# Mutating a minibinder against acyl carrier protein

The target was acyl carrier protein from Gammaproteobacteria.

Target sequence: MNKNEIITNIKEKIIFEDLELSEWGHELSDIKDDTLLLSEEGLALDSVDVLDIFVGIQKEYGIDLGTITKELMEKHCQSPLTLAELVIDKCGVS

Starting binder: SVEERFRRIIRRNGPESKARHIVRAIAREEFSDSEFREVYRLFSRYYPLLSYEDVRQAVEKYRRR

The predicted pose of the binder on its target:
Amino acid sequence: MNKNEIITNIKEKIIFEDLELSEWGHELSDIKDDTLLLSEEGLALDSVDVLDIFVGIQKEYGIDLGTITKELMEKHCQSPLTLAELVIDKCGVS
Amino acid sequence: SVEERFRRIIRRNGPESKARHIVRAIAREEFSDSEFREVYRLFSRYYPLLSYEDVRQAVEKYRRR
């Protein structure tokens, strides 16, 4: 399992394409591995966007995050990098 | 009528729609402020994690676009 491939897929498919960020004036190149997802200095995504990101990750990687809580969202939806780390942890090759 | 308009949104978008697609459709439907509380009540049956303020902010974001 390649961390860089996971980060790229999260940025391109889960975030840029699935949230239709081109309609908000973004380009894929605006999203870096450490781009803040919720901050006004980053993408300023809202709670609805975050919910869709987590649903997208579950479908894409076949993982079950259980009950998706606000705590889970705040902890793991900081950047594409933190989301990729969550995927690696849940898909679990140590 | 609010309920019928909301059910049409759900029917058109399907039962597995992402919350974002439902919110976008709500924004286009032009519910009044007095109607929006009922809209949220119906919405929360499908997406109970999202608060009234979460949905309100998201709808306004789409309307500004």

All structures and binding effects here are model predictions, so experiments might show something different.

## 1. A58Y and R65Q

Binder A58, in helix 4, rested against target V48, and the terminal R65 lay against target W24. Judged against the starting design, the first reference, this pair conferred greatly diminished predicted binding. The mutant had no reliable docked position. Tyrosine may have been too large for alanine's space, though the replacements were not separated.

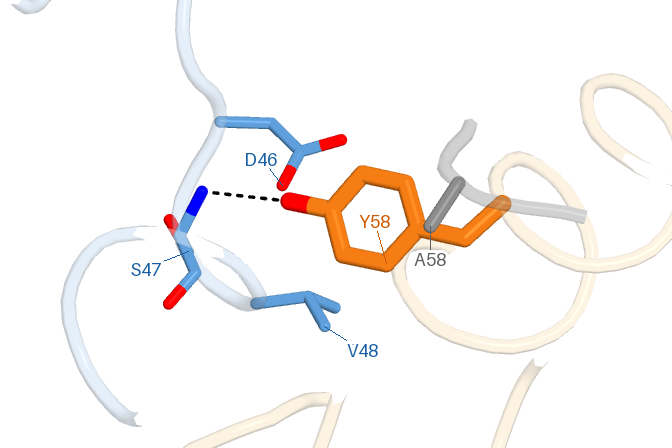
A58Y near target D46, S47 and V48, with the old side chain gray, the new one orange and target residues blue. Here and below, any dashes link polar atoms that lie close in one sampled model; some don't hold up in repeat predictions, and the text doesn't count them.

## 2. K18E, R20L and Y62F

Binder loop residue K18 formed a salt bridge with target D18. R20, in helix 2, paired with target E20 and D52, while Y62, in helix 4, touched target W24. In this mutant, predicted binding diminished, and the model could not settle on a complex. Removing positive charge and adding negative charge beside an acidic patch was a plausible cause.

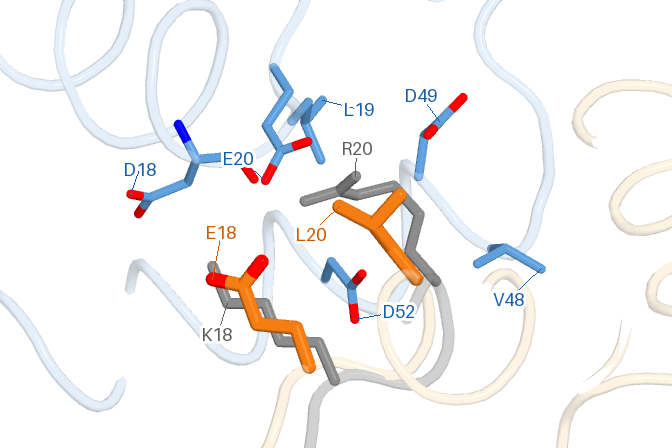
R20L and K18E with target D18, L19, E20, V48, D49 and D52.

## 3. V23Y

Binder V23, in helix 2, sat against target V48. The V23Y variant's predicted affinity decreased sharply. Its placement was uncertain, suggesting that an aromatic ring could not fit where the compact valine had met the target.

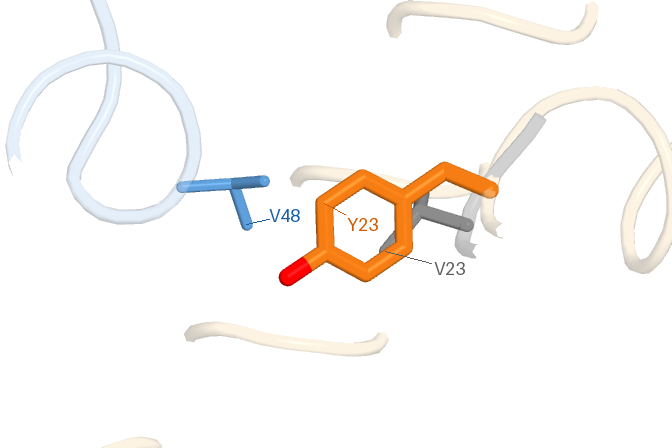
V23Y laid onto the earlier design's pose, beside target V48.

## 4. R12E and L49F

Binder R12, in helix 1, had no lasting target contact, whereas loop residue L49 touched target I68, T69, K70 and M73. The model suggested that these replacements left affinity higher than before, and the mutant became the reference.

F49 reached target S47 and L51 but left M73. Binder Y47 also met target L51, while A58 lost target V48. Better coverage of the hydrophobic L51 may have helped, although E12, still outside the interface, could have contributed indirectly.

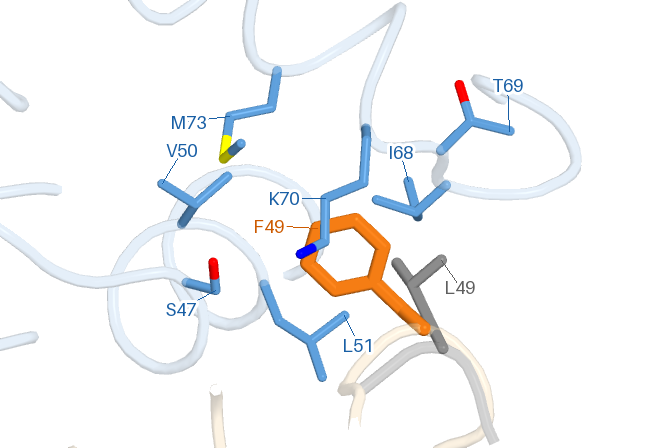
L49F among target S47, V50, L51, I68, T69, K70 and M73.

## 5. S51A and Y62H

Binder loop residue S51 made no steady contact, and Y62 leaned on target W24. Set against the reference, this variant was a much weaker binder in the prediction.

H62 still touched W24 and A51 remained free, but binder F49 lost target S47, T69 and K70. Histidine may have been a poorer partner for tryptophan, or alanine may have altered the loop; the contacts did not say which.

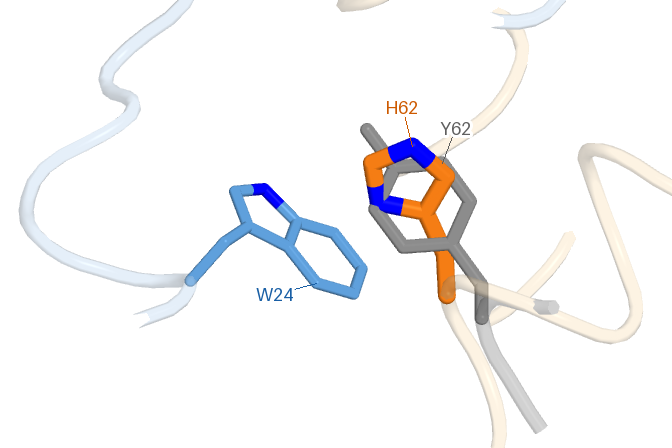
Y62H beside target W24.

## 6. Y47H and L50I

In the binder's loop, Y47 touched target L51, and L50 nestled against target S47, V48 and L51. With these replacements, the binder was expected to hold the target far less avidly. No dependable binding mode emerged. Isoleucine branches closer to the backbone than leucine and histidine is more polar than tyrosine, so either could have spoiled this hydrophobic fit.

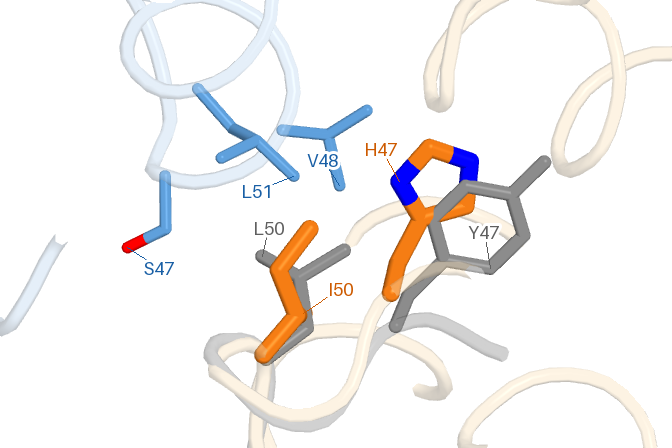
L50I and Y47H with target S47, V48 and L51.

## 7. V23Y and F49T

Binder V23 contacted target V48, and F49 covered target S47, L51 and I68 through K70. Judged against the reference, the pair conferred severely diminished binding in the model, with no trustworthy pose. V23Y had done the same alone, so this mutant revealed little about threonine at 49.

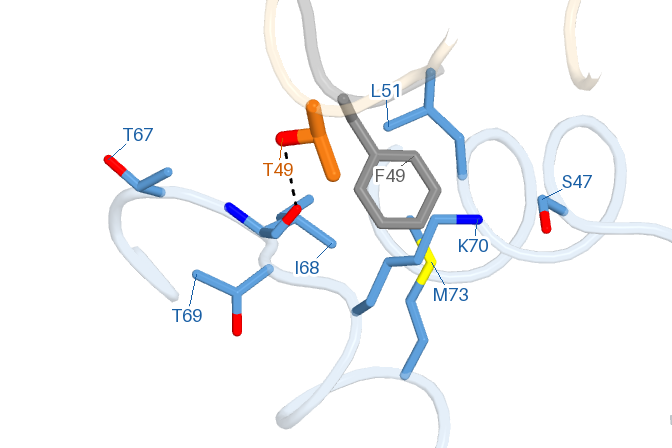
F49T with target S47, L51, T67, I68, T69, K70 and M73.

## 8. R24E

Binder R24, in helix 2, made a salt bridge with target E20. In the R24E mutant, predicted binding was roughly preserved, and the reference stayed. E24 found no steady partner, so the bridge appeared dispensable, perhaps because binder R20 also paired with target E20.

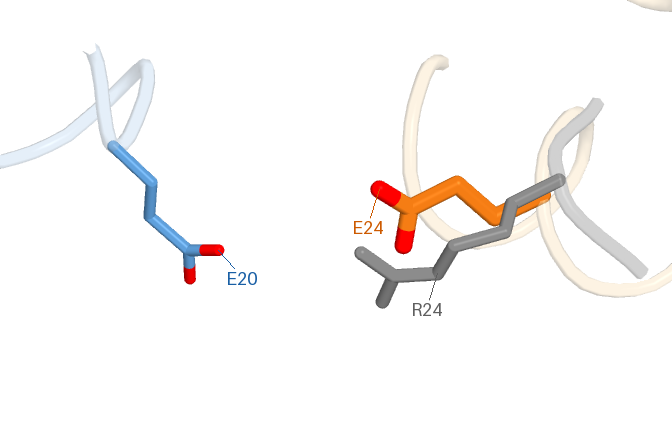
R24E near target E20.

## 9. R20E

Binder R20 formed salt bridges with target E20 and D52, hydrogen-bonded to the backbone of target D18, and lay along L19 and V48. The R20E variant's computed affinity decreased.

The new glutamate kept a backbone hydrogen bond to D52 but placed its negative charge near target E20 and D52. Binder R24 lost its salt bridge too. Attraction had probably turned into repulsion.

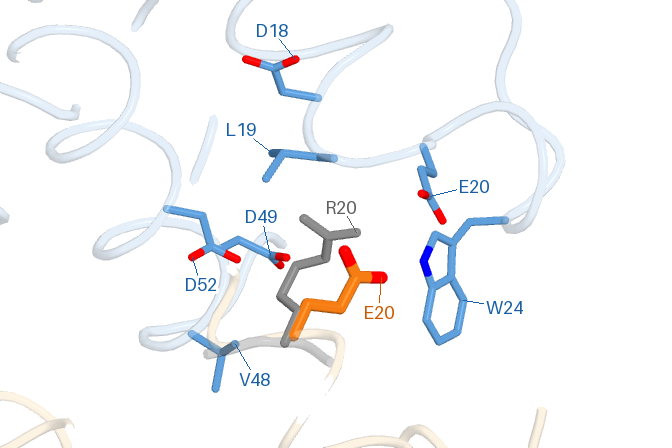
R20E among target D18, L19, E20, W24, V48, D49 and D52.

## 10. L50V

Binder L50 fitted against target S47, V48 and L51. The model suggested that L50V left affinity much lower than before. Valine only grazed V48, and neighboring binder F49 lost target T69 and K70. Leucine's reach seemed necessary to seat the loop, so hydrophobicity alone was apparently not enough.

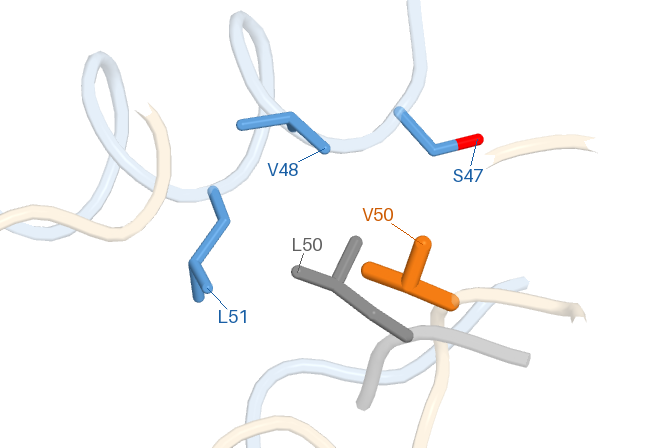
L50V facing target S47, V48 and L51.

## 11. K18N and L50Q

In the reference, binder K18 touched target D52, and L50 occupied the patch around target V48 and L51. This variant was modelled as a far weaker binder, and its docking was unresolved. Glutamine's polar amide probably suited that greasy patch poorly, though K18N could not be cleared of blame.

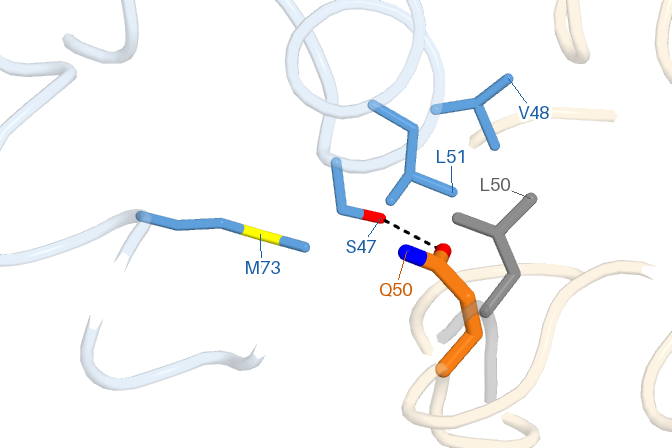
L50Q with target S47, V48, L51 and M73.

## 12. D54E

Binder D54, in helix 4, hydrogen-bonded to target S47 and formed a salt bridge with target K70. With D54E, the binder was predicted to bind about as before, so the reference was retained. Glutamate reproduced these interactions, suggesting that the site accepted a longer side chain carrying the same carboxylate.

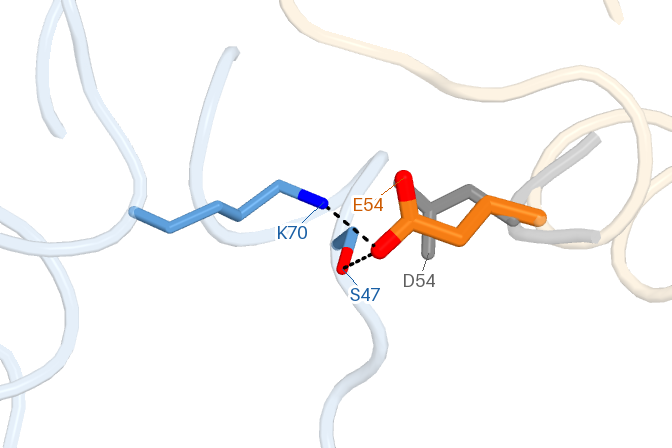
D54E with target S47 and K70.

## 13. F49V and R65Q

Binder F49 spanned target S47, L51 and I68 through K70, while R65 touched target W24 and here paired with E23. Judged against the reference, these replacements conferred improved predicted binding, and both were carried forward.

V49 touched target L51, T69, K70 and M73, and binder A58 regained target V48. Q65 stayed on W24 and hydrogen-bonded to the E23 backbone. The smaller valine may have let the binder settle closer, but neither replacement was isolated. Glutamine being acceptable here also made A58Y the likelier problem in mutant 1.

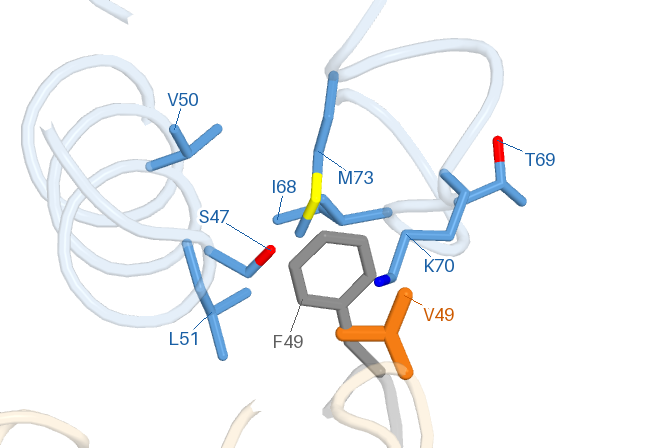
F49V among target S47, V50, L51, I68, T69, K70 and M73.

## 14. K61H and Q65L

Binder K61, in helix 4, bridged to target D46 and D49, and Q65 bonded to the backbone of target E23; both touched target W24. In this mutant, modelled binding diminished drastically.

H61 and L65 kept W24 but lost those polar interactions. Histidine is short and mostly uncharged, and leucine's side chain cannot hydrogen-bond, so either could explain the drop. A new salt bridge from binder R24 to target E23 evidently did not compensate.

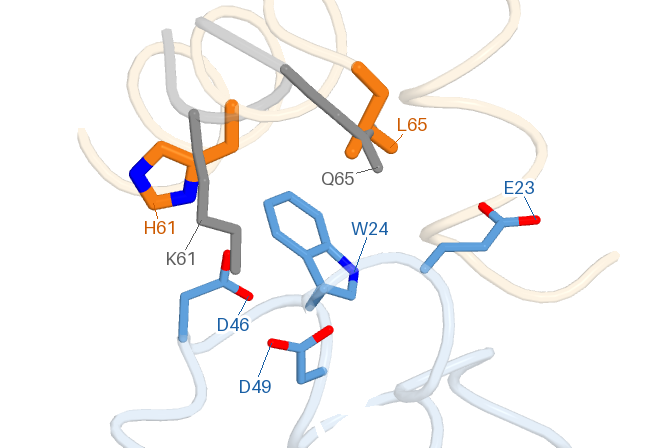
K61H and Q65L with target E23, W24, D46 and D49.

## 15. K18P

Binder K18, just before helix 2, paired with target D18 and touched D52. The K18P variant's predicted affinity increased, making it the new reference.

Proline gave up the salt bridge and merely brushed D52, so contacts did not explain the gain. It may have stiffened the start of the helix, holding A19 and R20 ready for their backbone hydrogen bonds to target D52.

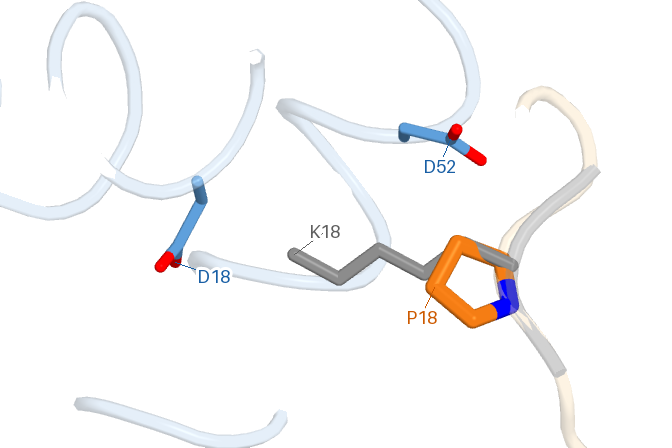
K18P near target D18 and D52.

## 16. E16P, S51E and D54I

Binder loop residues E16 and S51 lightly touched target K59 and K70, respectively, while D54 engaged target S47 and K70. The model suggested that this trio left affinity far lower than before.

P16 had no steady contact, and I54 only skimmed target S47 and V48. E51 took over the salt bridge to K70, but nothing replaced the hydrogen bond to S47. Losing the carboxylate at 54 was a likely contributor, though the other replacements may have mattered.

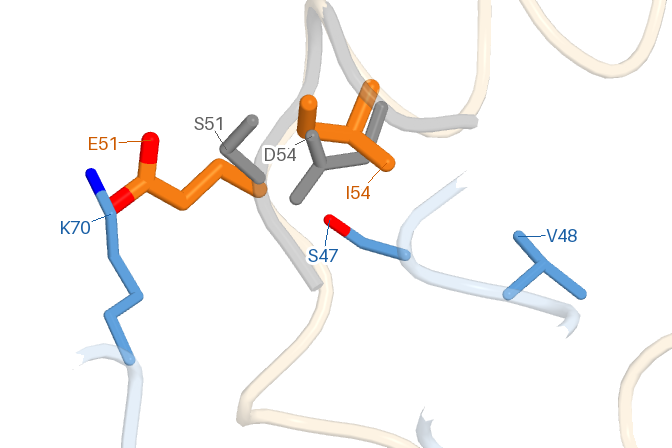
D54I and S51E with target S47, V48 and K70.

## 17. L50F and D54F

Binder L50 met target S47, V48 and L51, and nearby D54 bonded to target S47 and K70. Set against the reference, this variant was a much poorer binder by prediction, with no convincing docked arrangement. The rings probably crowded the area around S47 while removing its polar partner.

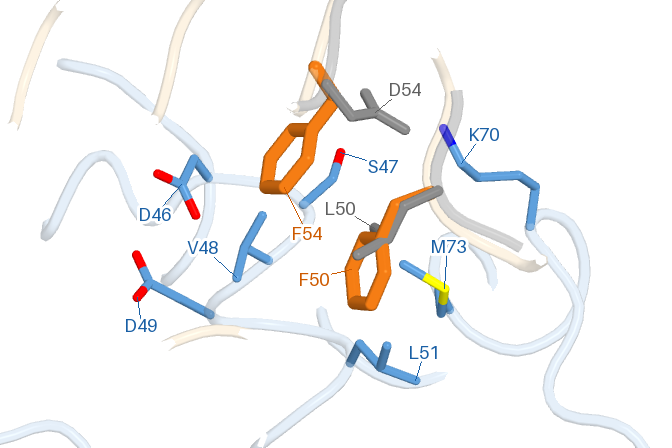
D54F and L50F laid onto the earlier design's pose, with target D46, S47, V48, D49, L51, K70 and M73.

## 18. S51T, A58S and Y62F

Binder S51 grazed target K70, A58 touched target V48, and Y62 rested on target W24. With these replacements, the binder was expected to bind more avidly, and the mutant became the reference.

S58 kept V48 and added a hydrogen bond to target D46, while T51 and F62 retained their predecessors' contacts. Binder R20 gained a hydrogen bond to the target L19 backbone but lost its D52 salt bridge. Serine's small polar side chain offered a plausible explanation, although the credit could not be divided.

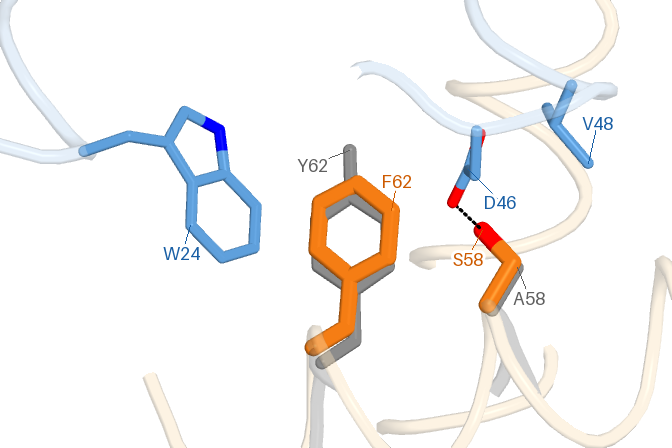
A58S and Y62F with target W24, D46 and V48.

## 19. R20Q and K61Y

Binder R20 bonded to the backbone of target D18 and L19 and paired with target E20; K61 bridged to target D46 and D49. Judged against the reference, the pair conferred sharply diminished predicted binding.

Q20 hydrogen-bonded to D46 and D49 instead, and Y61 retained only the contact with target W24. Neutral groups probably could not substitute for positive charges on this acidic surface.

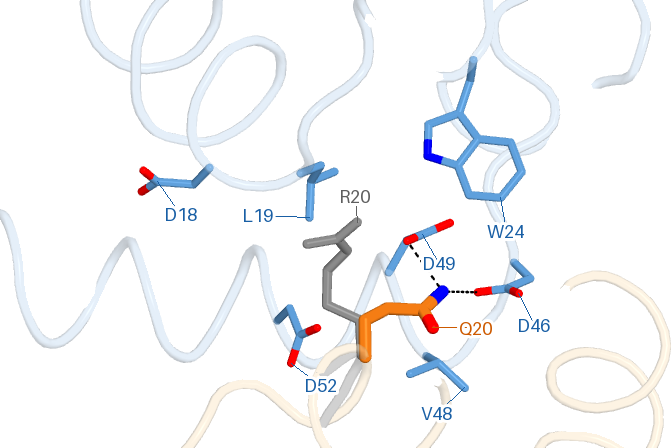
R20Q among target D18, L19, W24, D46, V48, D49 and D52.

## The best design and what the predictions favored

Mutant 18 was the best overall, carrying R12E, K18P, L49V, S51T, A58S, Y62F and R65Q. Its predicted binding was far better than the starting design's, and its interface was modelled with confidence.

Final binder: SVEERFRRIIRENGPESPARHIVRAIAREEFSDSEFREVYRLFSRYYPVLTYEDVRQSVEKFRRQ

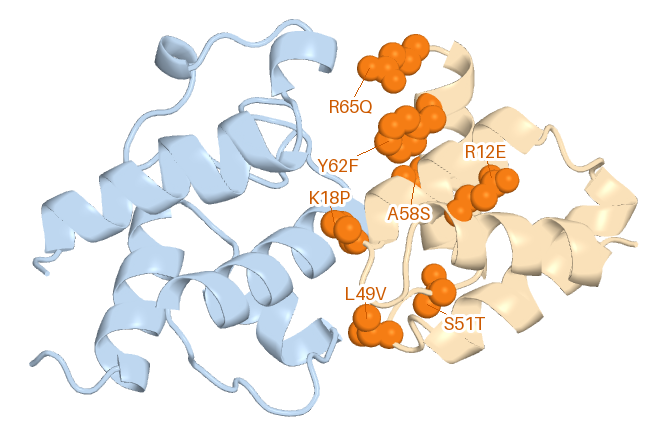
The final complex, with the target pale blue, the binder pale orange and side chains that differ from the start as orange spheres.

The predictions favored a closely fitted hydrophobic center over target V48 and L51: leucine at binder position 50, compact valine at 23, tyrosine at 47 and a nonpolar residue such as valine at 49. Position 58 suited a small side chain, with serine also reaching target D46.

Around that center, they favored complementary charges: binder R20 toward target E20, K61 toward target D46 and D49, and an acid at 54 toward target S47 and K70. Target W24 was well served by binder K61, F62 and Q65. Proline at binder position 18 was preferred to lysine, and the salt bridge from binder R24 appeared optional.

The changes to avoid in the binder were a bulky ring at 23, shortening L50 and reversing the charge at 20. Mutants with several replacements also argued, less directly, against other residues at 50, a large one at 58, a hydrophobic one at 54 and loss of the positive charge at 61.